Editing an antibody against a sigma-70 domain protein

The starting design is an antibody Fv whose VH and VL loops sit across short helical stretches of the target and the loops beside them. That target is an RNA polymerase sigma-70 domain-containing protein from Gammaproteobacteria, possibly just one domain of it. Every structure and binding change here comes from computation, and none has been measured.

Target sequence: MEWLGELNPKQREVLARRFGLLGYEPSTLEDVGAEIGLTRERVRQIQVEALRRLREILSQQGLSLESLFNKLQ

Starting design: VH: QVQLVQSGAEVKKPGASVKVSCKAFGYTFTRYFIHWVRQAPGQGLEWVGWIYAGRGKTNYAQKFQGRVTMTRDTSISTAYMELSRLRSDDTAVYYCARGGESHDGLPIWGQGTMVTVSS VL: DIQMTQSPSSVSASVGDRVTIACRASESIDDFLNWYQQRPGKAPQLLIYAADNLESGVPSRFSGSGSGTDFTLTINSLQPEDFATYYCQQSSSYPYTFGGGTKLEIK

The two are predicted to dock like this:
Amino acid sequence: MEWLGELNPKQREVLARRFGLLGYEPSTLEDVGAEIGLTRERVRQIQVEALRRLREILSQQGLSLESLFNKLQ
Amino acid sequence: QVQLVQSGAEVKKPGASVKVSCKAFGYTFTRYFIHWVRQAPGQGLEWVGWIYAGRGKTNYAQKFQGRVTMTRDTSISTAYMELSRLRSDDTAVYYCARGGESHDGLPIWGQGTMVTVSS
Amino acid sequence: DIQMTQSPSSVSASVGDRVTIACRASESIDDFLNWYQQRPGKAPQLLIYAADNLESGVPSRFSGSGSGTDFTLTINSLQPEDFATYYCQQSSSYPYTFGGGTKLEIK
């Protein structure tokens, strides 16, 4: 999970809670928002930017988001 | 138009409680957070906490934990902040503010409620 | 808690001047920094969110910059209505914390 360290703390928490990483269980946008004090729309925006940043990081290593999430399942 | 309208000024004695209301207009109340921020006379701004209007979940600054209770009534689109065991250094203007739709700032503020605590 | 330090605490300036206000966080807050203007007797008004984004309806003479720990608010060509107190505020972690304010006064 070294690539999660490249994200800022809000991005990392949003992705972790949305996709069940780092010991979290998967949660909806609204459930994540209710927990961390952000609207559903703001959580969605953070997720979009976090995924965009993650694609950049993975492309530098020759990986894709699809291959990474399949590996984590 | 989106606005927040607060209850009127309060004068209290030390040891009493105060409950300030914040009525929301012009938006879907249950989709947003209401923050409470206070400002002592001549001083800066201090965050007290938030309530999620949709589910009633709260988050309080540790300084106020145990003395503050935030609630809401979704049927009248109104948030409340109650502060108990008042002391003279609780004298402040108390603002409610709505969180942003798509950012972390506080774009919408009530007019403020002056709470004066004096013996 | 993240401490927010503003400087200067007050500044005297004339209409037409350029003014810069600094804000420093005690630890990195990325770009989770907002700026507010408060005129005497009024509620604060959001000027800038996420370090450098202008809130709708705010004049373009206001701008923000910075990331991490060091941030600036710049007012180009001061207007009479700009004489107010300015606060920075971090939204990176709870509790949200504000800078001590910078009072902008007419010279």

Residues are numbered sequentially along each chain. VH Tyr52, Arg55 and Lys57 face an acidic patch made of target Glu30, Asp31 and Glu35. VH Phe33 and Trp50 lie against the loop around target Gly37, while VH Asp104 pairs with target Lys10 and Arg42. VL reaches target Asn8, Lys10 and Ile36. Each round edits the best design so far, the incumbent, and is judged against it.

Q: How does threonine in place of VH Ser102 look for binding?

A: Promising: predicted binding improves, and this becomes the incumbent. In CDR-H3, the serine only grazes target Glu41, Arg42 and Gln45, whereas threonine rests against Gln45. Threonine keeps the hydroxyl and adds a methyl group, which may help it fit against this helix.

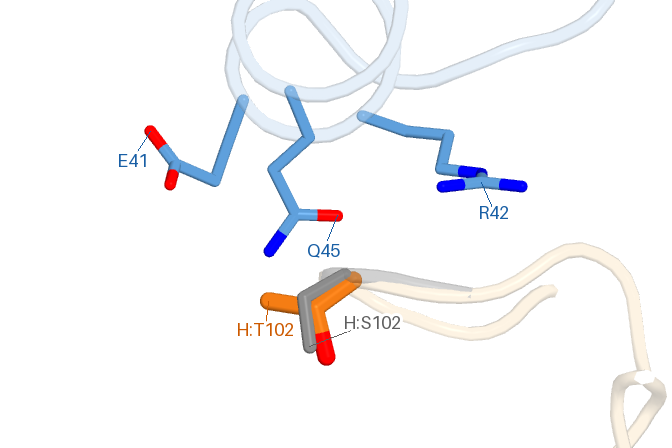
Threonine in place of VH Ser102, with the old side chain gray, the new one orange, and target Glu41, Arg42 and Gln45 blue. In every panel, a dashed line is a polar contact in that particular model; a bond that most other predictions lack is treated as absent in the text.

Q: Could aspartate in place of VH Arg31 weaken the interaction with the target?

A: Yes, it is predicted to, so the incumbent stays. The edit reverses a charge in CDR-H1, but either residue only brushes target Thr39. The contacts do not explain the loss.

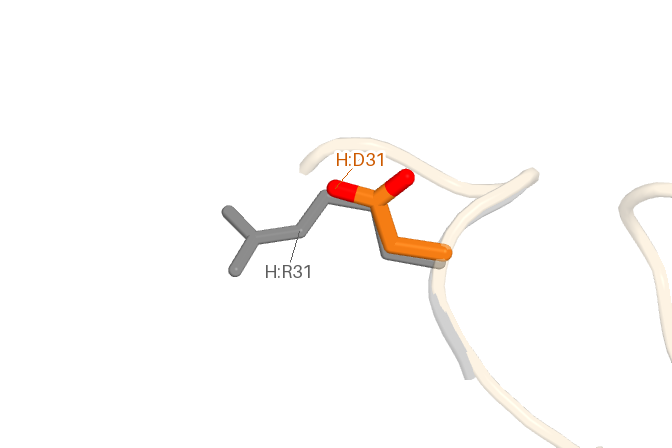
Aspartate in place of VH Arg31.

Q: Good or bad for binding: methionine in place of VH Ala53, asparagine in place of VH Thr102, aspartate in place of VH His103 and glutamate in place of VL Ser93?

A: Very bad, by prediction, and the set is dropped. In the incumbent, VH Thr102 leans on target Gln45 and VH His103 skims target Arg42, while the other edited positions make no lasting contact. The variant cannot be placed reliably on the target, so its contacts are unknown and no single edit can be blamed.

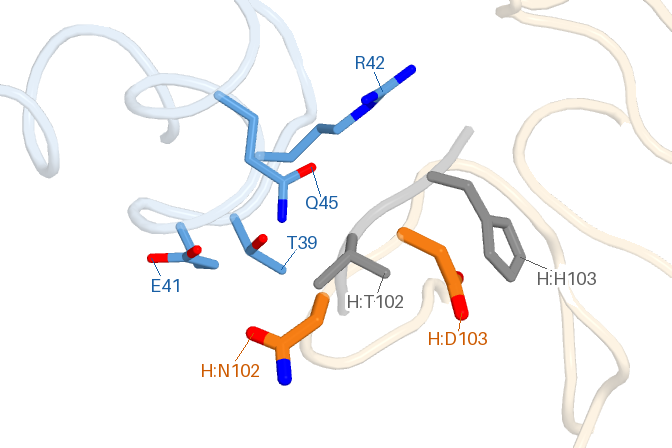
Asparagine in place of VH Thr102 and aspartate in place of VH His103, with target Thr39, Glu41, Arg42 and Gln45.

Q: How does tryptophan in place of VH Asp104 look for binding?

A: Very poor; modelled binding deteriorates sharply, and the aspartate stays. This CDR-H3 residue forms salt bridges with target Lys10 and Arg42, and with tryptophan there, no dependable binding arrangement emerges. A compact negative group probably suits those positive neighbours far better than a bulky neutral ring.

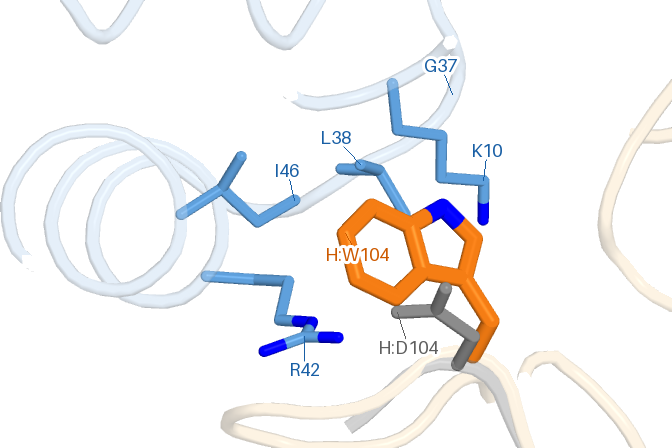
Tryptophan in place of VH Asp104, laid onto the incumbent's pose, with target Lys10, Leu38 and Arg42.

Q: Could arginine in place of VH Tyr32, tyrosine in place of VH Gly100, aspartate in place of VH Glu101 and tyrosine in place of VL Ser92 weaken the interaction?

A: Yes, they are expected to weaken it greatly, and none is kept. Beforehand, VH Glu101 makes a backbone hydrogen bond with target Thr39, which VH Tyr32 and Gly100 touch lightly, and VL Ser92 just reaches target Lys10. Afterwards, the antibody's position is uncertain. Crowding near target Thr39 is possible, but the edits cannot be separated.

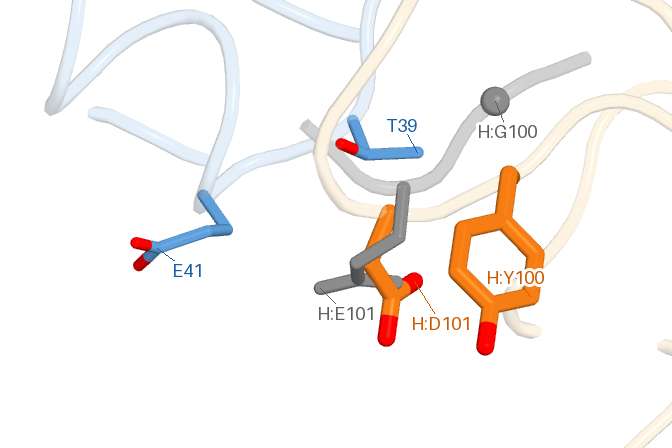
Aspartate in place of VH Glu101 and tyrosine in place of VH Gly100, with target Thr39 and Glu41.

Q: Good or bad for binding: aspartate in place of VH Arg31 together with leucine in place of VL Ser92?

A: Good, the prediction says, and both edits enter the incumbent. In CDR-L3, serine's glancing touch on target Lys10 gives way to leucine packing against target Asn8 and Pro9. VH Asp31, like the arginine, hardly meets target Thr39. Elsewhere, VH Arg55 shifts its packing from target Glu30 to Ala34, VH Thr102 eases off target Gln45, and VL Phe32 leaves target Asn8.

Since the aspartate alone is unfavourable on the same background, the gain points to the leucine. Its nonpolar side chain plausibly suits the proline ring.

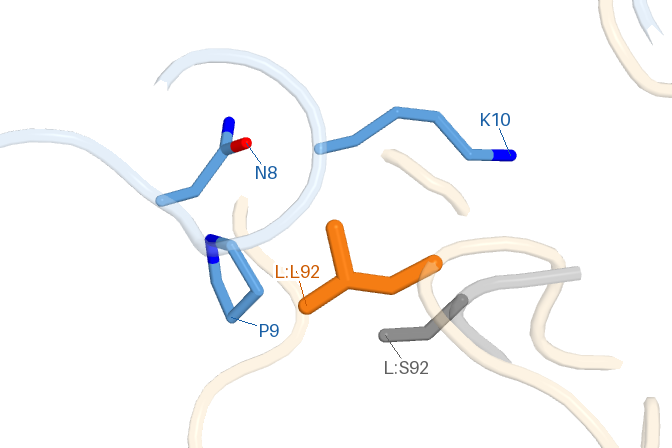
Leucine in place of VL Ser92, with target Asn8, Pro9 and Lys10.

Q: How do serine in place of VH Asp31, leucine in place of VH Arg55, tyrosine in place of VH Thr102 and glutamine in place of VL Phe32 look for binding?

A: Very poor; computed binding falls steeply, and the incumbent holds. In CDR-H2, leucine gives up arginine's salt bridges to target Glu30 and Asp31 and scarcely reaches target Ala34. VH Ser31 remains peripheral. VH Tyr102 gains packing against target Glu41 and Gln45, as does VH Asp104 against target Leu38, and VL Gln32 trades packing on target Lys10 for a hydrogen bond. The lost charge pairing is a plausible cause, though it is not isolated.

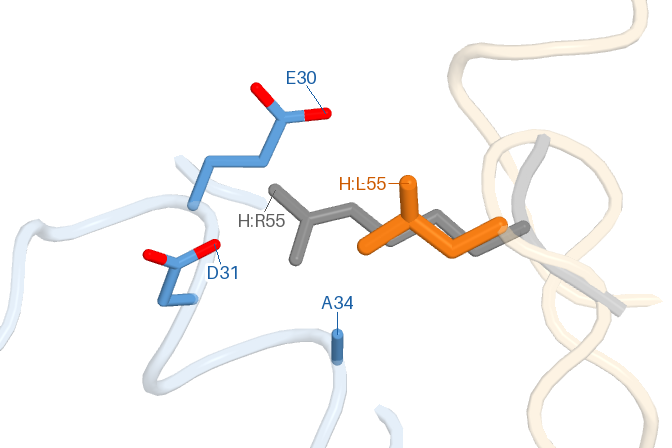
Leucine in place of VH Arg55, with target Glu30, Asp31 and Ala34.

Q: Could glutamine in place of VL Asp30 weaken the interaction with the target?

A: Yes, the predicted weakening is large, so the aspartate remains. Glutamine keeps this CDR-L1 position's hydrogen bond to target Asn8 and adds packing there, and VL Phe32 regains its own contact with that residue. These contacts do not account for the result. The missing charge or the longer side chain might matter.

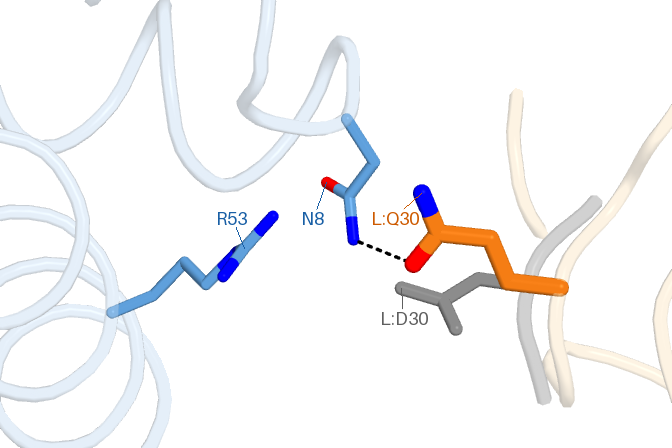
Glutamine in place of VL Asp30, with target Asn8 and Arg53.

Q: Good or bad for binding: alanine in place of VH Gly100, serine in place of VH Thr102, asparagine in place of VH Asp104 and isoleucine in place of VL Tyr94?

A: Very bad as modelled, and all are discarded. VH Asn104 offers a hydrogen bond to target Arg42 where aspartate has salt bridges to it and to Lys10. VL Ile94 loses tyrosine's packing on target Ile36 and its hydrogen bond to that backbone, and VL Ser91 loses its backbone hydrogen bond with target Lys10. VH positions 100 and 102 stay marginal. The result fits a need for charge at VH 104, though the other losses may contribute.

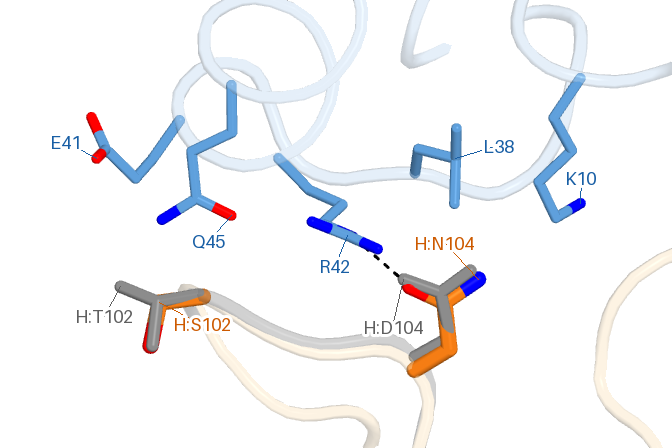
Asparagine in place of VH Asp104 and serine in place of VH Thr102, with target Lys10, Glu41, Arg42 and Gln45.

Q: How do lysine in place of VH Gly54, asparagine in place of VL Asp31, tyrosine in place of VL Phe32 and leucine in place of VL Ser93 look for binding?

A: Promising: computed binding improves, and the whole set joins the incumbent. Previously idle positions now engage, with VH Lys54 forming a salt bridge to target Glu30 and VL Leu93 settling against target Pro9. VL Tyr32 lies against target Lys10 just as phenylalanine does, and VL Asn31 stays out of steady contact. The added charge pairing and nonpolar contact could both help, but their shares are unknown.

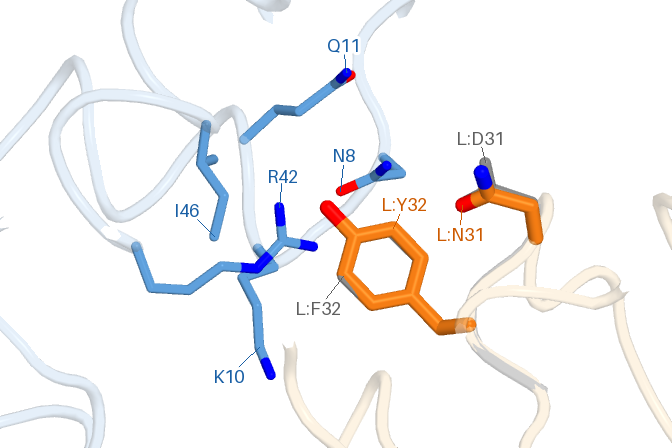
Tyrosine in place of VL Phe32 and asparagine in place of VL Asp31, with target Asn8, Lys10 and Gln11.

Q: Could tyrosine in place of VH Phe33 weaken the interaction with the target?

A: Yes, weaker binding is expected, and the edit is dropped. Phenylalanine in CDR-H1 covers target Ala34, Gly37 and Leu38. Tyrosine adds hydrogen bonds to the backbone of target Gly33, Ala34 and Leu38 but no longer packs against Ala34, and VH Tyr32 loses the packing it has on target Thr39 in the incumbent. Perhaps the new bonds cannot repay the cost of disturbing the fit and stripping water from a hydroxyl.

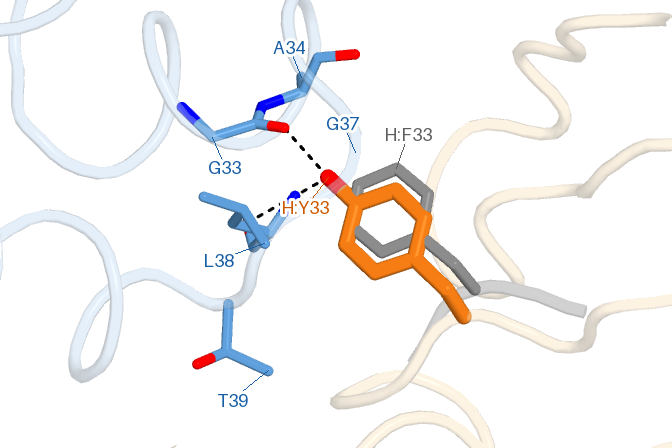
Tyrosine in place of VH Phe33, with target Gly33, Ala34, Gly37, Leu38 and Thr39.

Q: Good or bad for binding: asparagine in place of VL Tyr32?

A: Neither; predicted binding is about the same, and the incumbent keeps its tyrosine. The ring's packing against target Lys10 is replaced by a hydrogen bond, and VL Leu92 picks up packing on that lysine. These changes may roughly cancel.

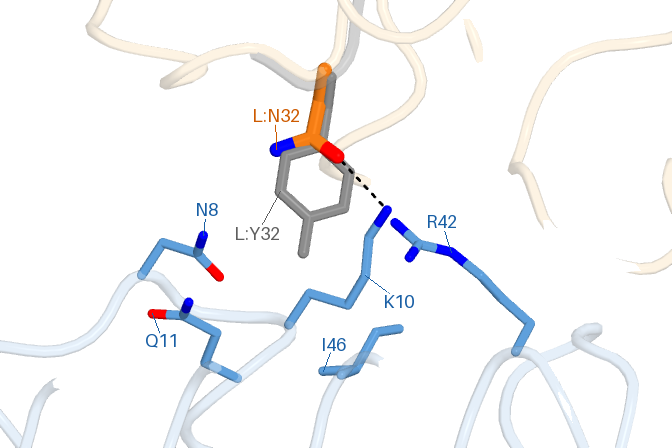
Asparagine in place of VL Tyr32, with target Asn8, Lys10 and Gln11.

Q: How does serine in place of VH Gly100 look for binding?

A: Unremarkable, with modelled binding essentially unchanged, so glycine stays. Either residue only skims target Thr39 from CDR-H3. VH Tyr32 loses its packing on that threonine, and VH Phe33 its packing on target Ala34, at no evident cost. Those same losses are therefore unlikely to explain the VH Tyr33 result by themselves.

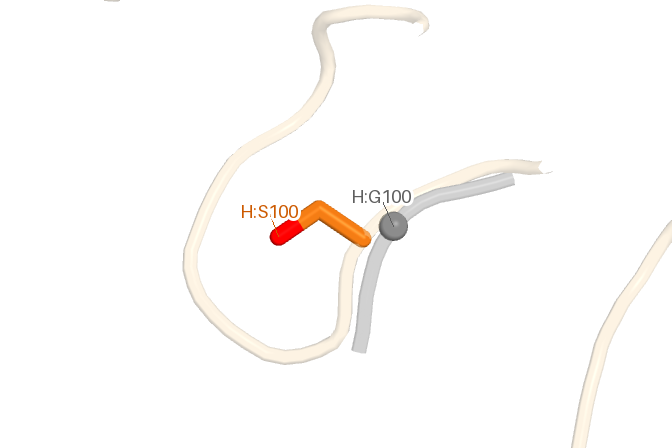
Serine in place of VH Gly100.

Q: Could glycine in place of VH Asp104 and glutamate in place of VL Asp30 weaken the interaction?

A: Yes, severely, according to the prediction, and neither is kept. Glycine removes the side chain that pairs with target Lys10 and Arg42, while glutamate lengthens the one that hydrogen bonds to target Asn8. The resulting complex is too uncertain to read contacts from. Both positions are sensitive when edited alone, so either could be responsible.

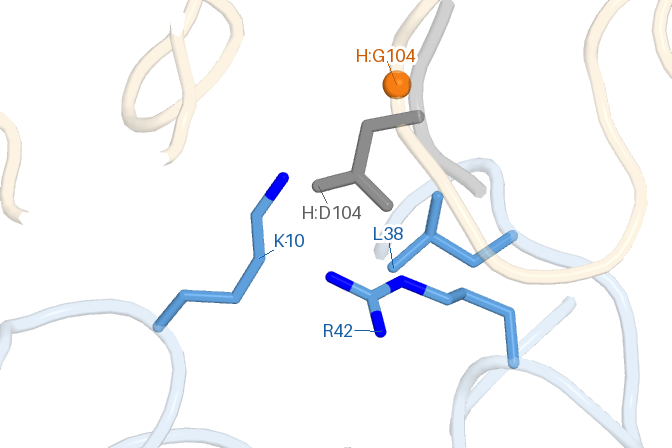
Glycine in place of VH Asp104, laid onto the incumbent's pose, with target Lys10, Leu38 and Arg42.

Q: Good or bad for binding: glutamine in place of VH Phe33, tryptophan in place of VH Arg55, leucine in place of VL Tyr94 and valine in place of VL Tyr96?

A: Bad, as computed, and the incumbent stands. VH Gln33 still lies against target Gly37 and Leu38 and hydrogen bonds to the backbone of target Gly33, but loses Ala34. VH Trp55 covers target Glu30, Asp31 and Ala34 without arginine's salt bridges. VL Leu94 lets go of target Ile36, and VL Val96 loses a faint touch on target Lys10 and Leu38. New packing by VH Trp50 on target Ala34 and VH Asp104 on target Leu38 apparently fails to compensate, though no edit can be singled out.

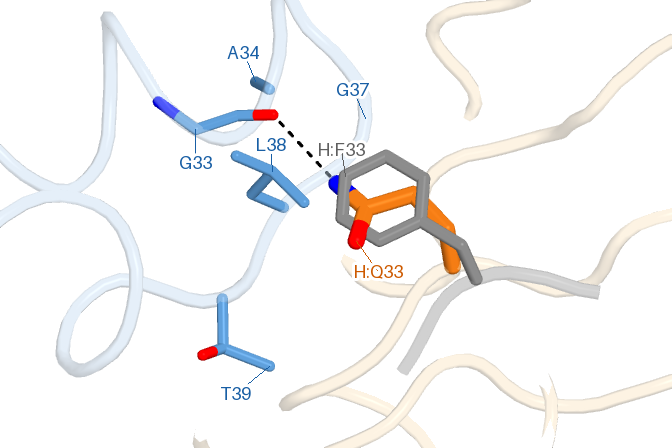
Glutamine in place of VH Phe33, with target Gly33, Ala34, Gly37 and Leu38.

The last incumbent is the best design overall, with a confidently modelled interface and far better predicted binding than the start. Its edits are Asp31, Lys54 and Thr102 in VH, and Asn31, Tyr32, Leu92 and Leu93 in VL.

Final design: VH: QVQLVQSGAEVKKPGASVKVSCKAFGYTFTDYFIHWVRQAPGQGLEWVGWIYAKRGKTNYAQKFQGRVTMTRDTSISTAYMELSRLRSDDTAVYYCARGGETHDGLPIWGQGTMVTVSS VL: DIQMTQSPSSVSASVGDRVTIACRASESIDNYLNWYQQRPGKAPQLLIYAADNLESGVPSRFSGSGSGTDFTLTINSLQPEDFATYYCQQSLLYPYTFGGGTKLEIK

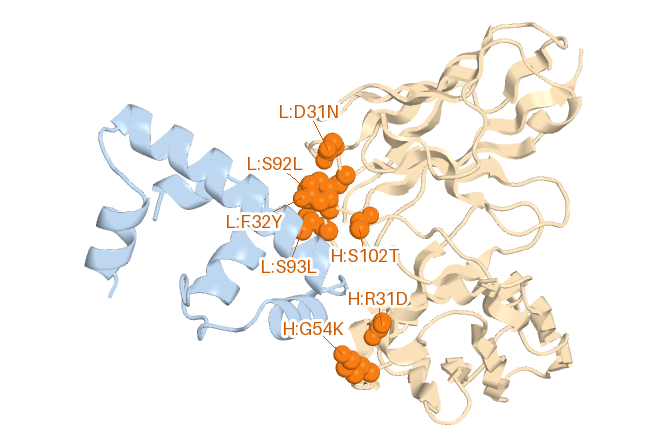
The whole final complex, with the target pale blue, the binder pale orange and side chains that differ from the start as orange spheres.

The predictions favour a binder that matches this target's charges. That means aspartate at VH 104 for target Lys10 and Arg42 and, on less direct evidence, positive side chains at VH 54, 55 and 57 for target Glu30, Asp31 and Glu35. They also favour phenylalanine at VH 33 over target Gly37 and Leu38, aspartate at VL 30 beside target Asn8, and leucine against target Pro9, most clearly at VL 92 and possibly at VL 93. Threonine is preferred to serine at VH 102, while VL 32 accepts either tyrosine or asparagine beside target Lys10. VH Trp50, Tyr52 and Glu101 and VL Ser91 and Tyr94 also carry the interface, though none is tested alone.

The things to avoid, by these predictions, are removing the charge at VH 104, putting glutamine at VL 30 and adding a polar group at VH 33. Replacing VH Arg55 or VL Tyr94 also looks risky, since every set of edits that does so is predicted to bind worse, even when it gains contacts elsewhere.